Q: The target is a PIN domain protein from Archaea, or possibly one domain of it: MPSGNTKFLLDTYAWIEYFRGSSKGEIVNDLIDSEIIYTSIISIAELSDKYYRENLSEEWQDRYRFIVSESYIIQLSMEIAQRSGTRKWKLREENEDIGLADAMIIETAIQKKLTLVSGDPHFENLDNLLFLK

The starting binder is a nanobody, numbered sequentially along its chain rather than by an antibody scheme: EVQLQASGGGLVQPGGSLRLSCAASGITFIINIMSWYRQAPGKQREVVATINSKGRTKYQDSVEGRFTISRDMAKNTVYLQMNSLKPEDTAVYFCNARSYYGGGREYWGQGTQVTVSS

This is the structural model for those sequences.
Amino acid sequence: MPSGNTKFLLDTYAWIEYFRGSSKGEIVNDLIDSEIIYTSIISIAELSDKYYRENLSEEWQDRYRFIVSESYIIQLSMEIAQRSGTRKWKLREENEDIGLADAMIIETAIQKKLTLVSGDPHFENLDNLLFLK
Amino acid sequence: EVQLQASGGGLVQPGGSLRLSCAASGITFIINIMSWYRQAPGKQREVVATINSKGRTKYQDSVEGRFTISRDMAKNTVYLQMNSLKPEDTAVYFCNARSYYGGGREYWGQGTQVTVSS
């Protein structure tokens, strides 16, 4: 477990595992309980899309309120937005499947000096990552 | 079995104070949010105050400045300090606990009556 002054950015994958109650989600549960947690506004958009598609719209409203109550929401600033396309291209040098939303979340973690928390295989080789196995 | 036990209600004169408490037992998981709700006769149950695991609070406008929610994380207990009570605060007060790991669980306590009258 990271300790001390580490601050964490939970990505969309991490939140999904948390609400799923998986073993990976248990790691996320421990972080939420004991650490300072951030969430990108992009993950809010992605979660709303996912849960609508899965016919979980009512559950999503309740989960959304929880995410906002338990984490600091980071907005998509101009600085993050204008650098995210370049970030995507650089990341795709190592993994062709990195999308723009992923790049925005990763850029957020970099600019805000947060440890990204994810189990997305596309991210496995990132610096400053808590990879969910 | 998860159980929420609310207590501290009673009859009080306008301007008086009461302190409600609600202890959660049978918990094997983290309670993320604890809340107080109230229901006056003929009215819908409404949220009065909420507090999360990090101590962030939110209040209904009509009680802000008069009521204070707090919690003891070690005891899984939530409190509602009610000051400057008014007759319109008369209601049955319910505590509520929510946990979100694994999709979400919600638990309700039995109500405790608060009556404010001269």

Where does it sit?

A: On a mostly helical surface, where the target's aromatic Tyr18, Phe19 and Phe66 lie among the acidic Asp33, Asp62 and Glu70. The binder reaches it with its three variable loops, CDR1, CDR2 and CDR3. Every structure here, like every gain, loss or tie, is computed rather than measured.

Q: The first step makes two swaps in the binder's CDR3, Gly102→Ile and Gly103→Glu. What happens?

A: The pair ranks far lower than the start. The glycines hydrogen-bond backbone to backbone with the target's Tyr18 and Phe19 respectively, while the variant has no reliable placement. Glycine allows close approach and unusual backbone angles, which bulkier residues may prevent.

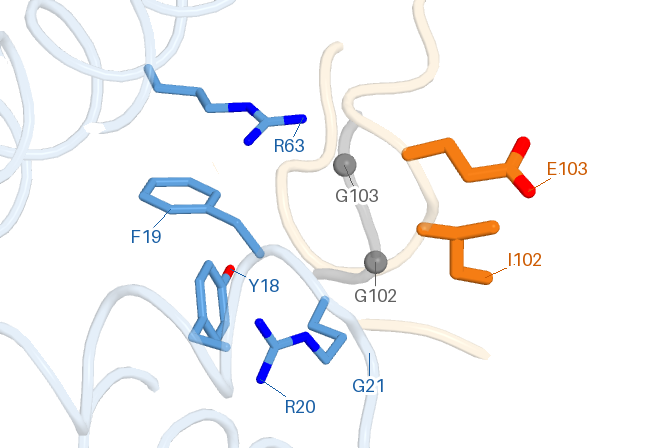
Gly102→Ile and Gly103→Glu overlaid on the earlier pose near Tyr18 and Phe19, with old side chains gray, new ones orange and target residues blue. The close-ups each come from a single predicted structure, whose polar contacts are dashed; a bond that most other predictions lack is treated as absent in the text.

Q: What about Ser53→Ile in CDR2, with Gly104→Lys in CDR3?

A: They come out ahead in the prediction, making this the best design so far. Ser53 only grazes the target's Glu70, whereas isoleucine rests against Asp33. Lys104 reaches the target's Asp62, which the glycine does not, and forms a salt bridge as the binder's Arg98 loses its own. Either swap could account for the gain.

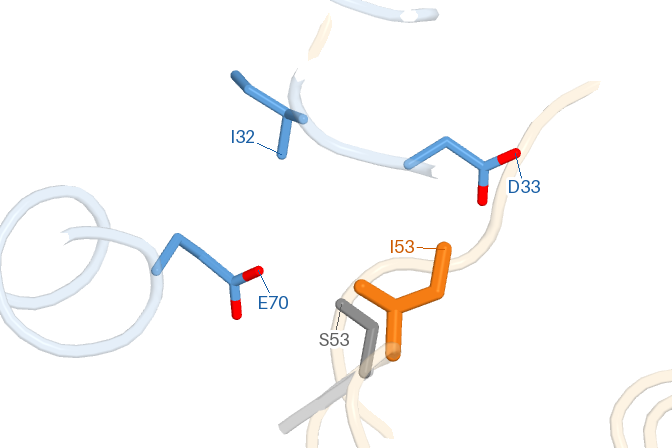
Ser53→Ile beside the target's Ile32, Asp33 and Glu70.

Q: With those carried forward, how does Tyr101→Gln in CDR3 fare?

A: It is predicted to be very harmful. The tyrosine lies against the target's Tyr18, Gly21, Gly25, Glu26 and Asn29, and hydrogen-bonds to the backbone of Gly21, Ser22 and Glu26. With glutamine, no convincing complex forms. It can hydrogen-bond too, but presumably cannot replace a broad ring lying over glycines.

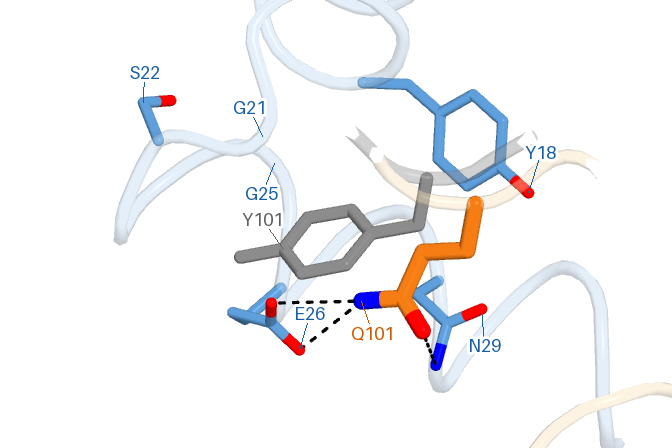
Tyr101→Gln among the target's Tyr18, Gly21, Gly25, Glu26 and Asn29.

Q: And its neighbour, Tyr100→Met?

A: That falls far behind in the prediction. Tyr100 nestles against the target's Tyr18, Phe19, Phe66 and Asp62, also hydrogen-bonding to that aspartate. Methionine leaves the binding mode uncertain, suggesting that a flexible hydrophobic chain is not enough for this aromatic cluster.

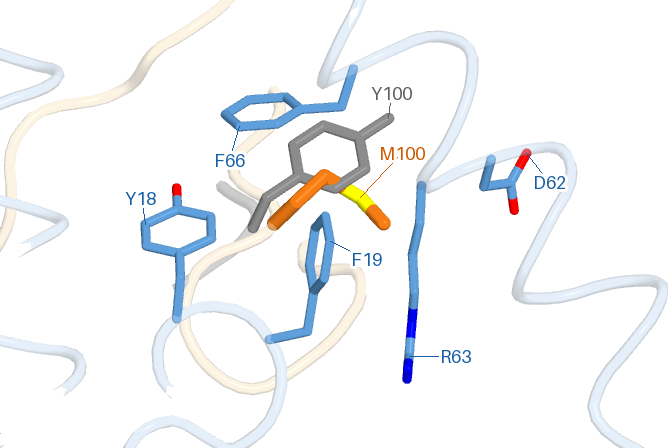
Tyr100→Met with the target's Tyr18, Phe19, Asp62 and Phe66.

Q: What do Ile30→Leu and Asn32→Ile do in CDR1?

A: Together they rank much lower. Position 30 loses its contact with the target's Asp33, and position 32 its contact with Phe66. The binder's Ile31 and Ile33 take up those partners, but Ile53 leaves Asp33 and Tyr100 leaves Tyr18. The loop seems to shift, disturbing contacts beyond it.

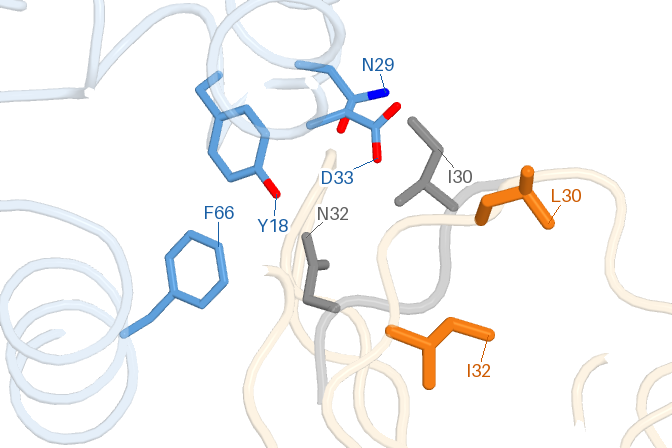
Ile30→Leu and Asn32→Ile near the target's Asn29, Asp33 and Phe66.

Q: Next come Ile33→Val in CDR1, with Tyr100→Phe and Lys104→Gly in CDR3. How do they compare?

A: They are predicted to be strongly harmful. Ile33 only brushes the target, but the other swaps remove the hydroxyl and the amine that can bond to its Asp62. The variant finds no dependable position, and the blame cannot be divided.

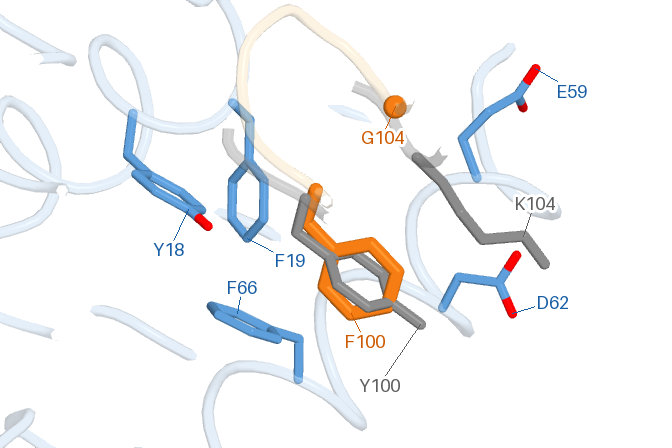
Tyr100→Phe and Lys104→Gly with the target's Tyr18, Phe19, Asp62 and Phe66.

Q: How about Arg98→Tyr and Tyr100→His, both in CDR3?

A: This design comes out well behind in the prediction. Tyr98 reaches the target's Phe66, where the arginine has no lasting contact, and the binder's Ile33 gains Phe66 and Glu70. His100 keeps Phe19 and Phe66 and adds Arg63, but loses Tyr18 and Asp62. The smaller ring may fill the site poorly, although Tyr98 could also be responsible.

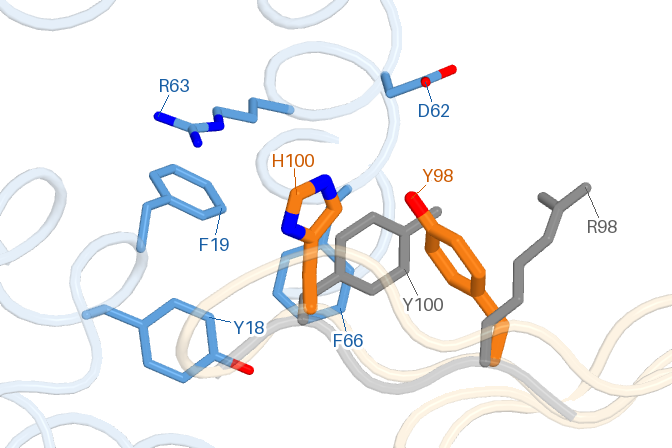
Arg98→Tyr and Tyr100→His among the target's Tyr18, Phe19, Asp62, Arg63 and Phe66.

Q: What follows from Lys54→Arg in CDR2, with Gly102→Asp and Lys104→Phe in CDR3?

A: A far lower rank. Beforehand, Lys54 hydrogen-bonds to the backbone of the target's Ile32 and Glu35, Gly102 pairs with Tyr18, and Lys104 bridges to Asp62. Afterwards, no pose is trustworthy. Crowding at 102 is plausible, as is the cost of making the binder more negative beside an acidic surface.

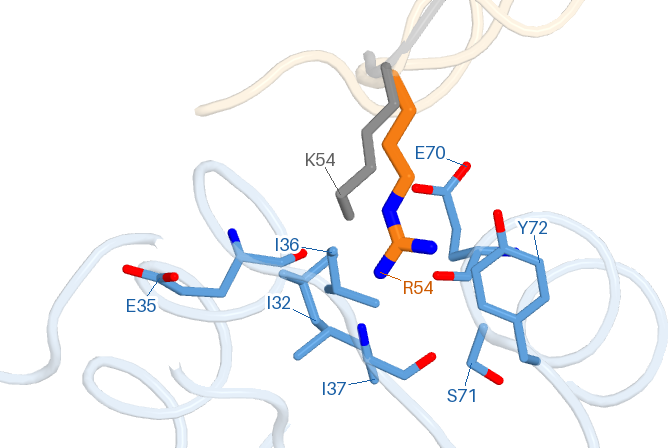
Lys54→Arg overlaid on the earlier pose near the target's Ile32, Glu35 and Glu70.

Q: And Ile30→Phe in CDR1, with Tyr100→Asp and Gly102→Tyr in CDR3?

A: The trio is predicted to be very harmful. The original residues meet the target's Asp33, aromatic cluster and Tyr18 backbone respectively, but the variant cannot be placed with confidence. Aspartate at 100 would put like charge near the target's Asp62, and either new ring might clash.

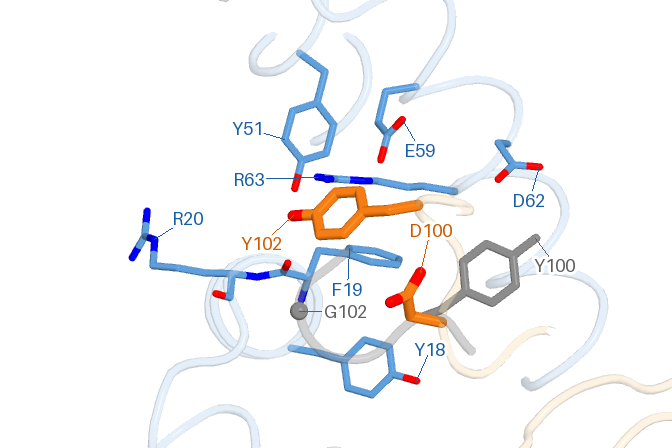
Tyr100→Asp and Gly102→Tyr overlaid on the earlier pose near the target's Tyr18, Phe19 and Asp62.

Q: What is the effect of Ile33→Ser in CDR1 and Ile53→Leu in CDR2?

A: They are predicted to be harmless, roughly tying with the best design so far, which stays unchanged. Leucine leans on the target's Asp33 just as isoleucine does, and serine gives up only glancing contacts. Tyr100 also loses the target's Phe19, with little apparent net cost.

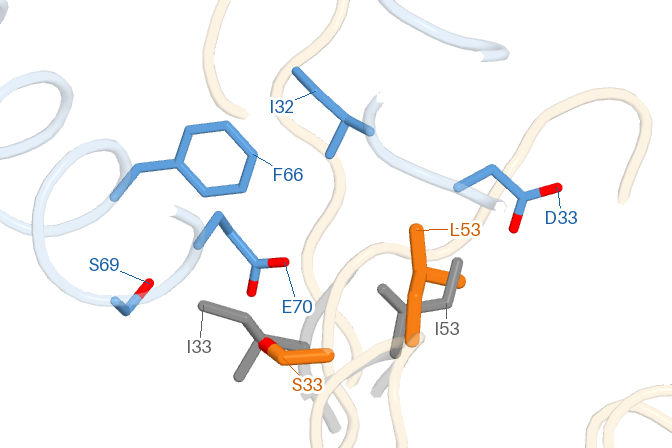
Ile33→Ser and Ile53→Leu near the target's Asp33, Phe66 and Glu70.

Q: Now take Asn32→Gln, Arg56→Glu and Gly102→Val, one in each loop. Where do they land?

A: Far behind in the prediction. Asn32 touches the target's Phe66, Arg56 hydrogen-bonds to the Ser69 backbone, and Gly102 bonds to Tyr18. The variant has no clear docking position. Glutamate cannot donate arginine's hydrogen bond and valine may crowd the backbone, but neither is tested alone here.

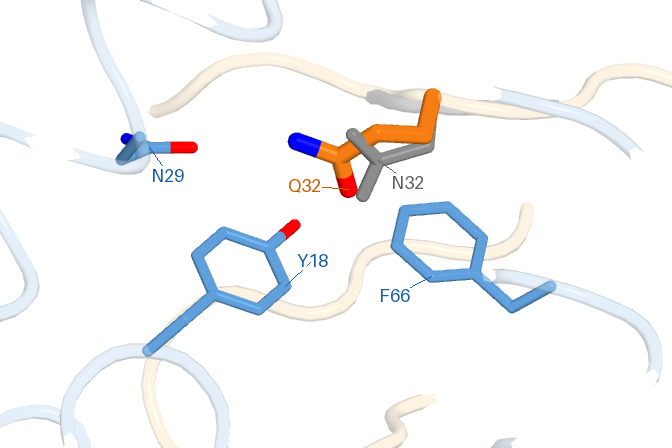
Asn32→Gln overlaid on the earlier pose beside the target's Tyr18, Asn29 and Phe66.

Q: What does Tyr101→Gly do in CDR3?

A: It ranks much lower. Glycine could in principle keep the backbone hydrogen bond to the target's Tyr18, yet no credible pose remains. This suggests that the side chain, spread across the target from Gly21 to Asn29, is what holds the loop in place.

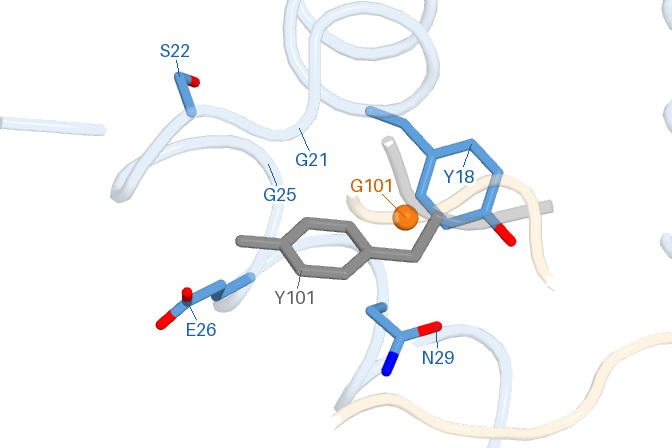
Tyr101→Gly with the target's Tyr18, Gly21, Ser22, Gly25, Glu26 and Asn29.

Q: And Ile30→Gly in CDR1?

A: That is predicted to be helpful, and it becomes the best design so far. Position 30 stops touching the target's Asp33, while the binder's Lys54 settles against Asp33 and Ser34. Tyr100 no longer packs on Asp62, and Tyr101 loses its hydrogen bond to Glu26. The contacts give no clear reason, though a bulky hydrophobic group may suit this spot beside a carboxylate poorly.

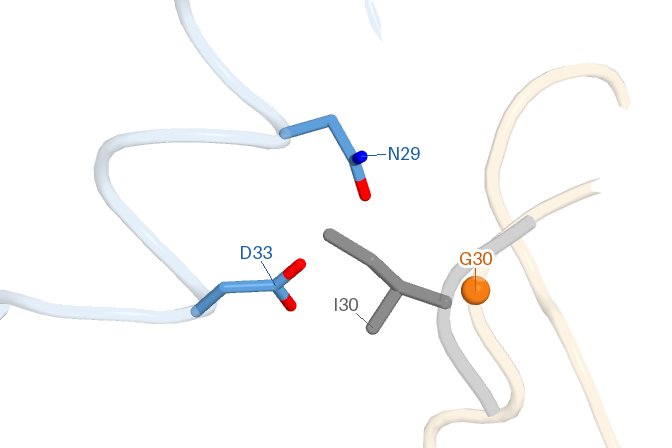
Ile30→Gly beside the target's Asn29 and Asp33.

Q: Building on Gly30, what about Tyr101→Leu and Glu106→Asp in CDR3?

A: The prediction puts them far behind. Tyr101's extensive contacts give way to an uncertain pose. Glu106 has no lasting contact with the target, so leucine, lacking both the flat ring and the hydroxyl, is the likelier cause.

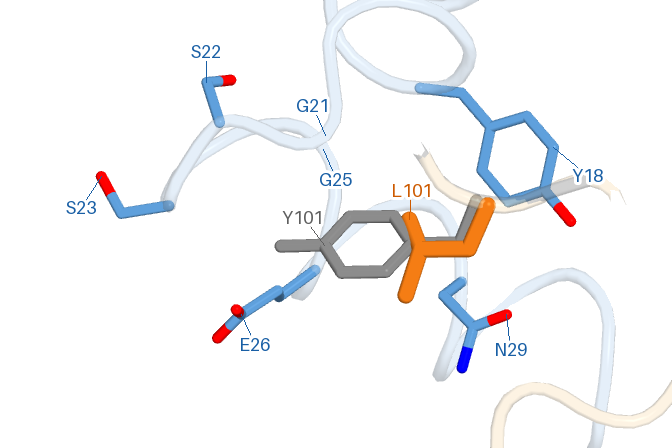
Tyr101→Leu among the target's Tyr18, Gly21, Gly25, Glu26 and Asn29.

Q: How does Tyr100→Phe do on its own?

A: It ranks lower, though less drastically than the other swaps involving this position. The ring keeps the target's Tyr18 and Phe66 but trades Phe19 for Asp62. Elsewhere, Lys54 leaves Asp33 and Tyr101 regains its bond to Glu26. Tyr100 makes no steady hydrogen bond in the best design so far, so the hydroxyl may matter through how it seats the ring.

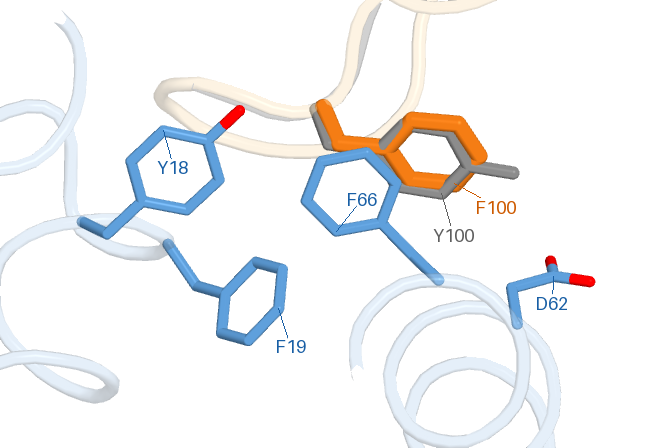
Tyr100→Phe with the target's Tyr18, Phe19, Asp62 and Phe66.

Q: What comes of Gly30→Ser in CDR1, with Ser99→Arg and Lys104→Leu in CDR3?

A: They rank higher, and all three are carried into the new best design so far. Serine adds a hydrogen bond to the target's Asp33, a natural job for a small hydroxyl, while Lys54 stops packing on Asp33 and Ser34. Leu104 still rests on Asp62, so the salt bridge appears dispensable. Position 99 makes no steady contact before or after. No single swap can take the credit.

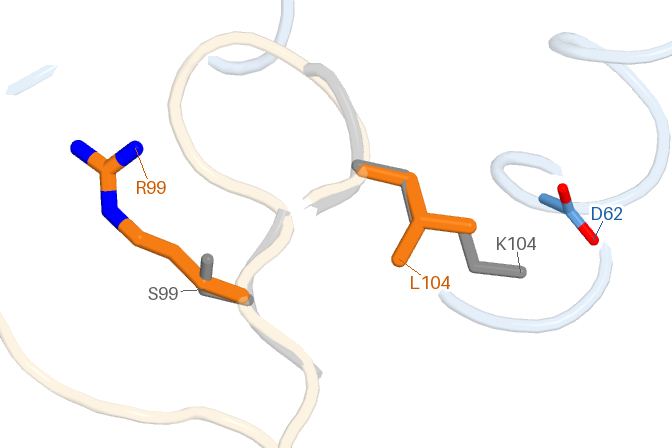
Ser99→Arg and Lys104→Leu with the target's Asp62.

Q: How do Asn32→Gln and Ile33→Leu in CDR1 compare with that?

A: They are predicted to be very harmful. Asn32 by now hydrogen-bonds to the target's Tyr18; the longer glutamine bonds to Asn29 instead, though it still touches Phe66. Leu33 loses isoleucine's faint contacts, and Tyr100 slips off Phe19. Since step ten tolerates similar losses, the redirected amide is the stronger suspect.

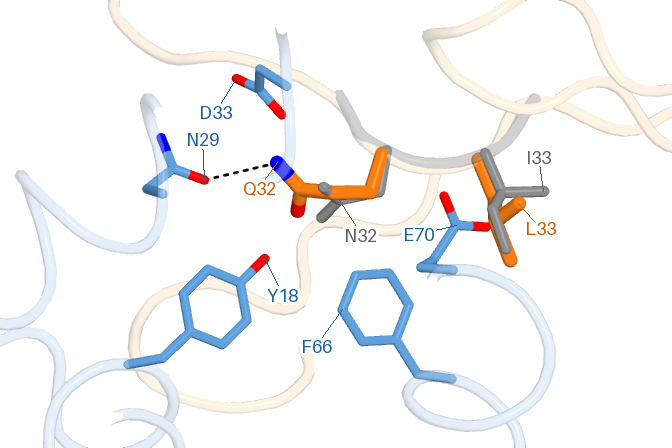
Asn32→Gln and Ile33→Leu near the target's Tyr18, Asn29 and Phe66.

Q: And Ser30→Gly in CDR1, with Gly102→Asn in CDR3?

A: The pair comes out far behind in the prediction. Ser30's bond to the target's Asp33 and Gly102's backbone bond to Tyr18 give way to an unresolved pose. Glycine at 30 is compatible with earlier leading designs, so suspicion falls mainly on the side chain added at 102.

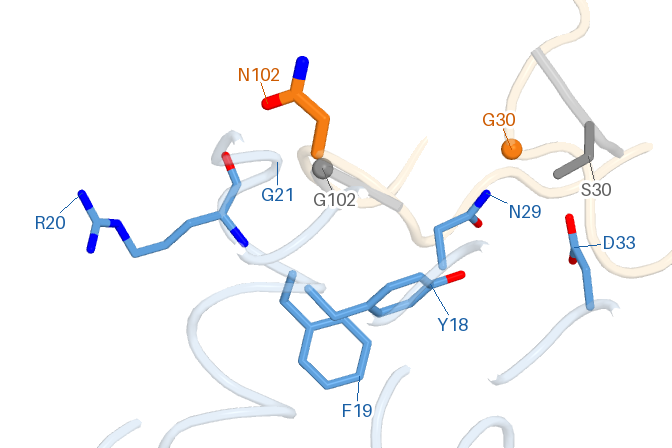
Ser30→Gly and Gly102→Asn with the target's Tyr18, Phe19 and Asp33.

Q: Which design is best overall?

A: The one from step sixteen: EVQLQASGGGLVQPGGSLRLSCAASGITFSINIMSWYRQAPGKQREVVATINIKGRTKYQDSVEGRFTISRDMAKNTVYLQMNSLKPEDTAVYFCNARRYYGGLREYWGQGTQVTVSS

It differs from the start by Ile30→Ser, Ser53→Ile, Ser99→Arg and Gly104→Leu. It ranks far higher, although its modelled interface is only moderately confident and real binding is unknown.

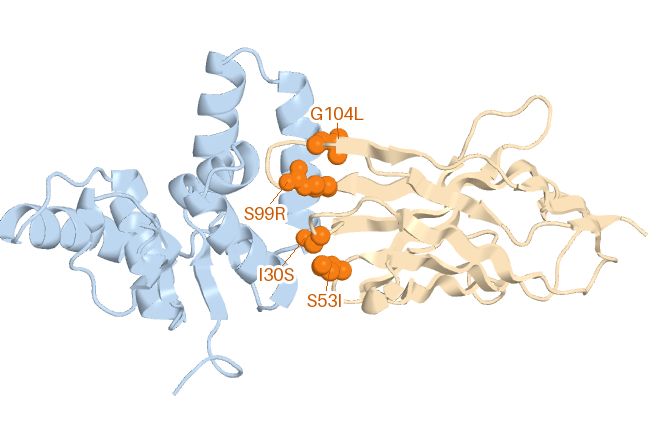
The final complex, with the target pale blue, the binder pale orange and side chains that differ from the start as orange spheres.

Q: So what does this target want from a binder?

A: The predictions favor a CDR3 core of Tyr100, Tyr101, Gly102 and Gly103. Tyr100 fits the target's aromatic cluster, where even phenylalanine falls short, and Tyr101 covers the surface around Gly21 and Gly25. The glycines pair with the backbone of Tyr18 and Phe19, though the case for keeping them rests on combined swaps.

Around that core, the predictions favor a small residue at binder position 30 and isoleucine or leucine at 53, both facing the target's Asp33, and leucine or lysine at 104 against Asp62. The best design also keeps Asn32 against the target's Tyr18 and Phe66, Asn52 bonded to Glu70, and Lys54 bonded to the backbone of Ile32 and Glu35. They argue against replacing either tyrosine and, less directly, against bulk at 30, a larger residue at 32, or side chains at 102 and 103.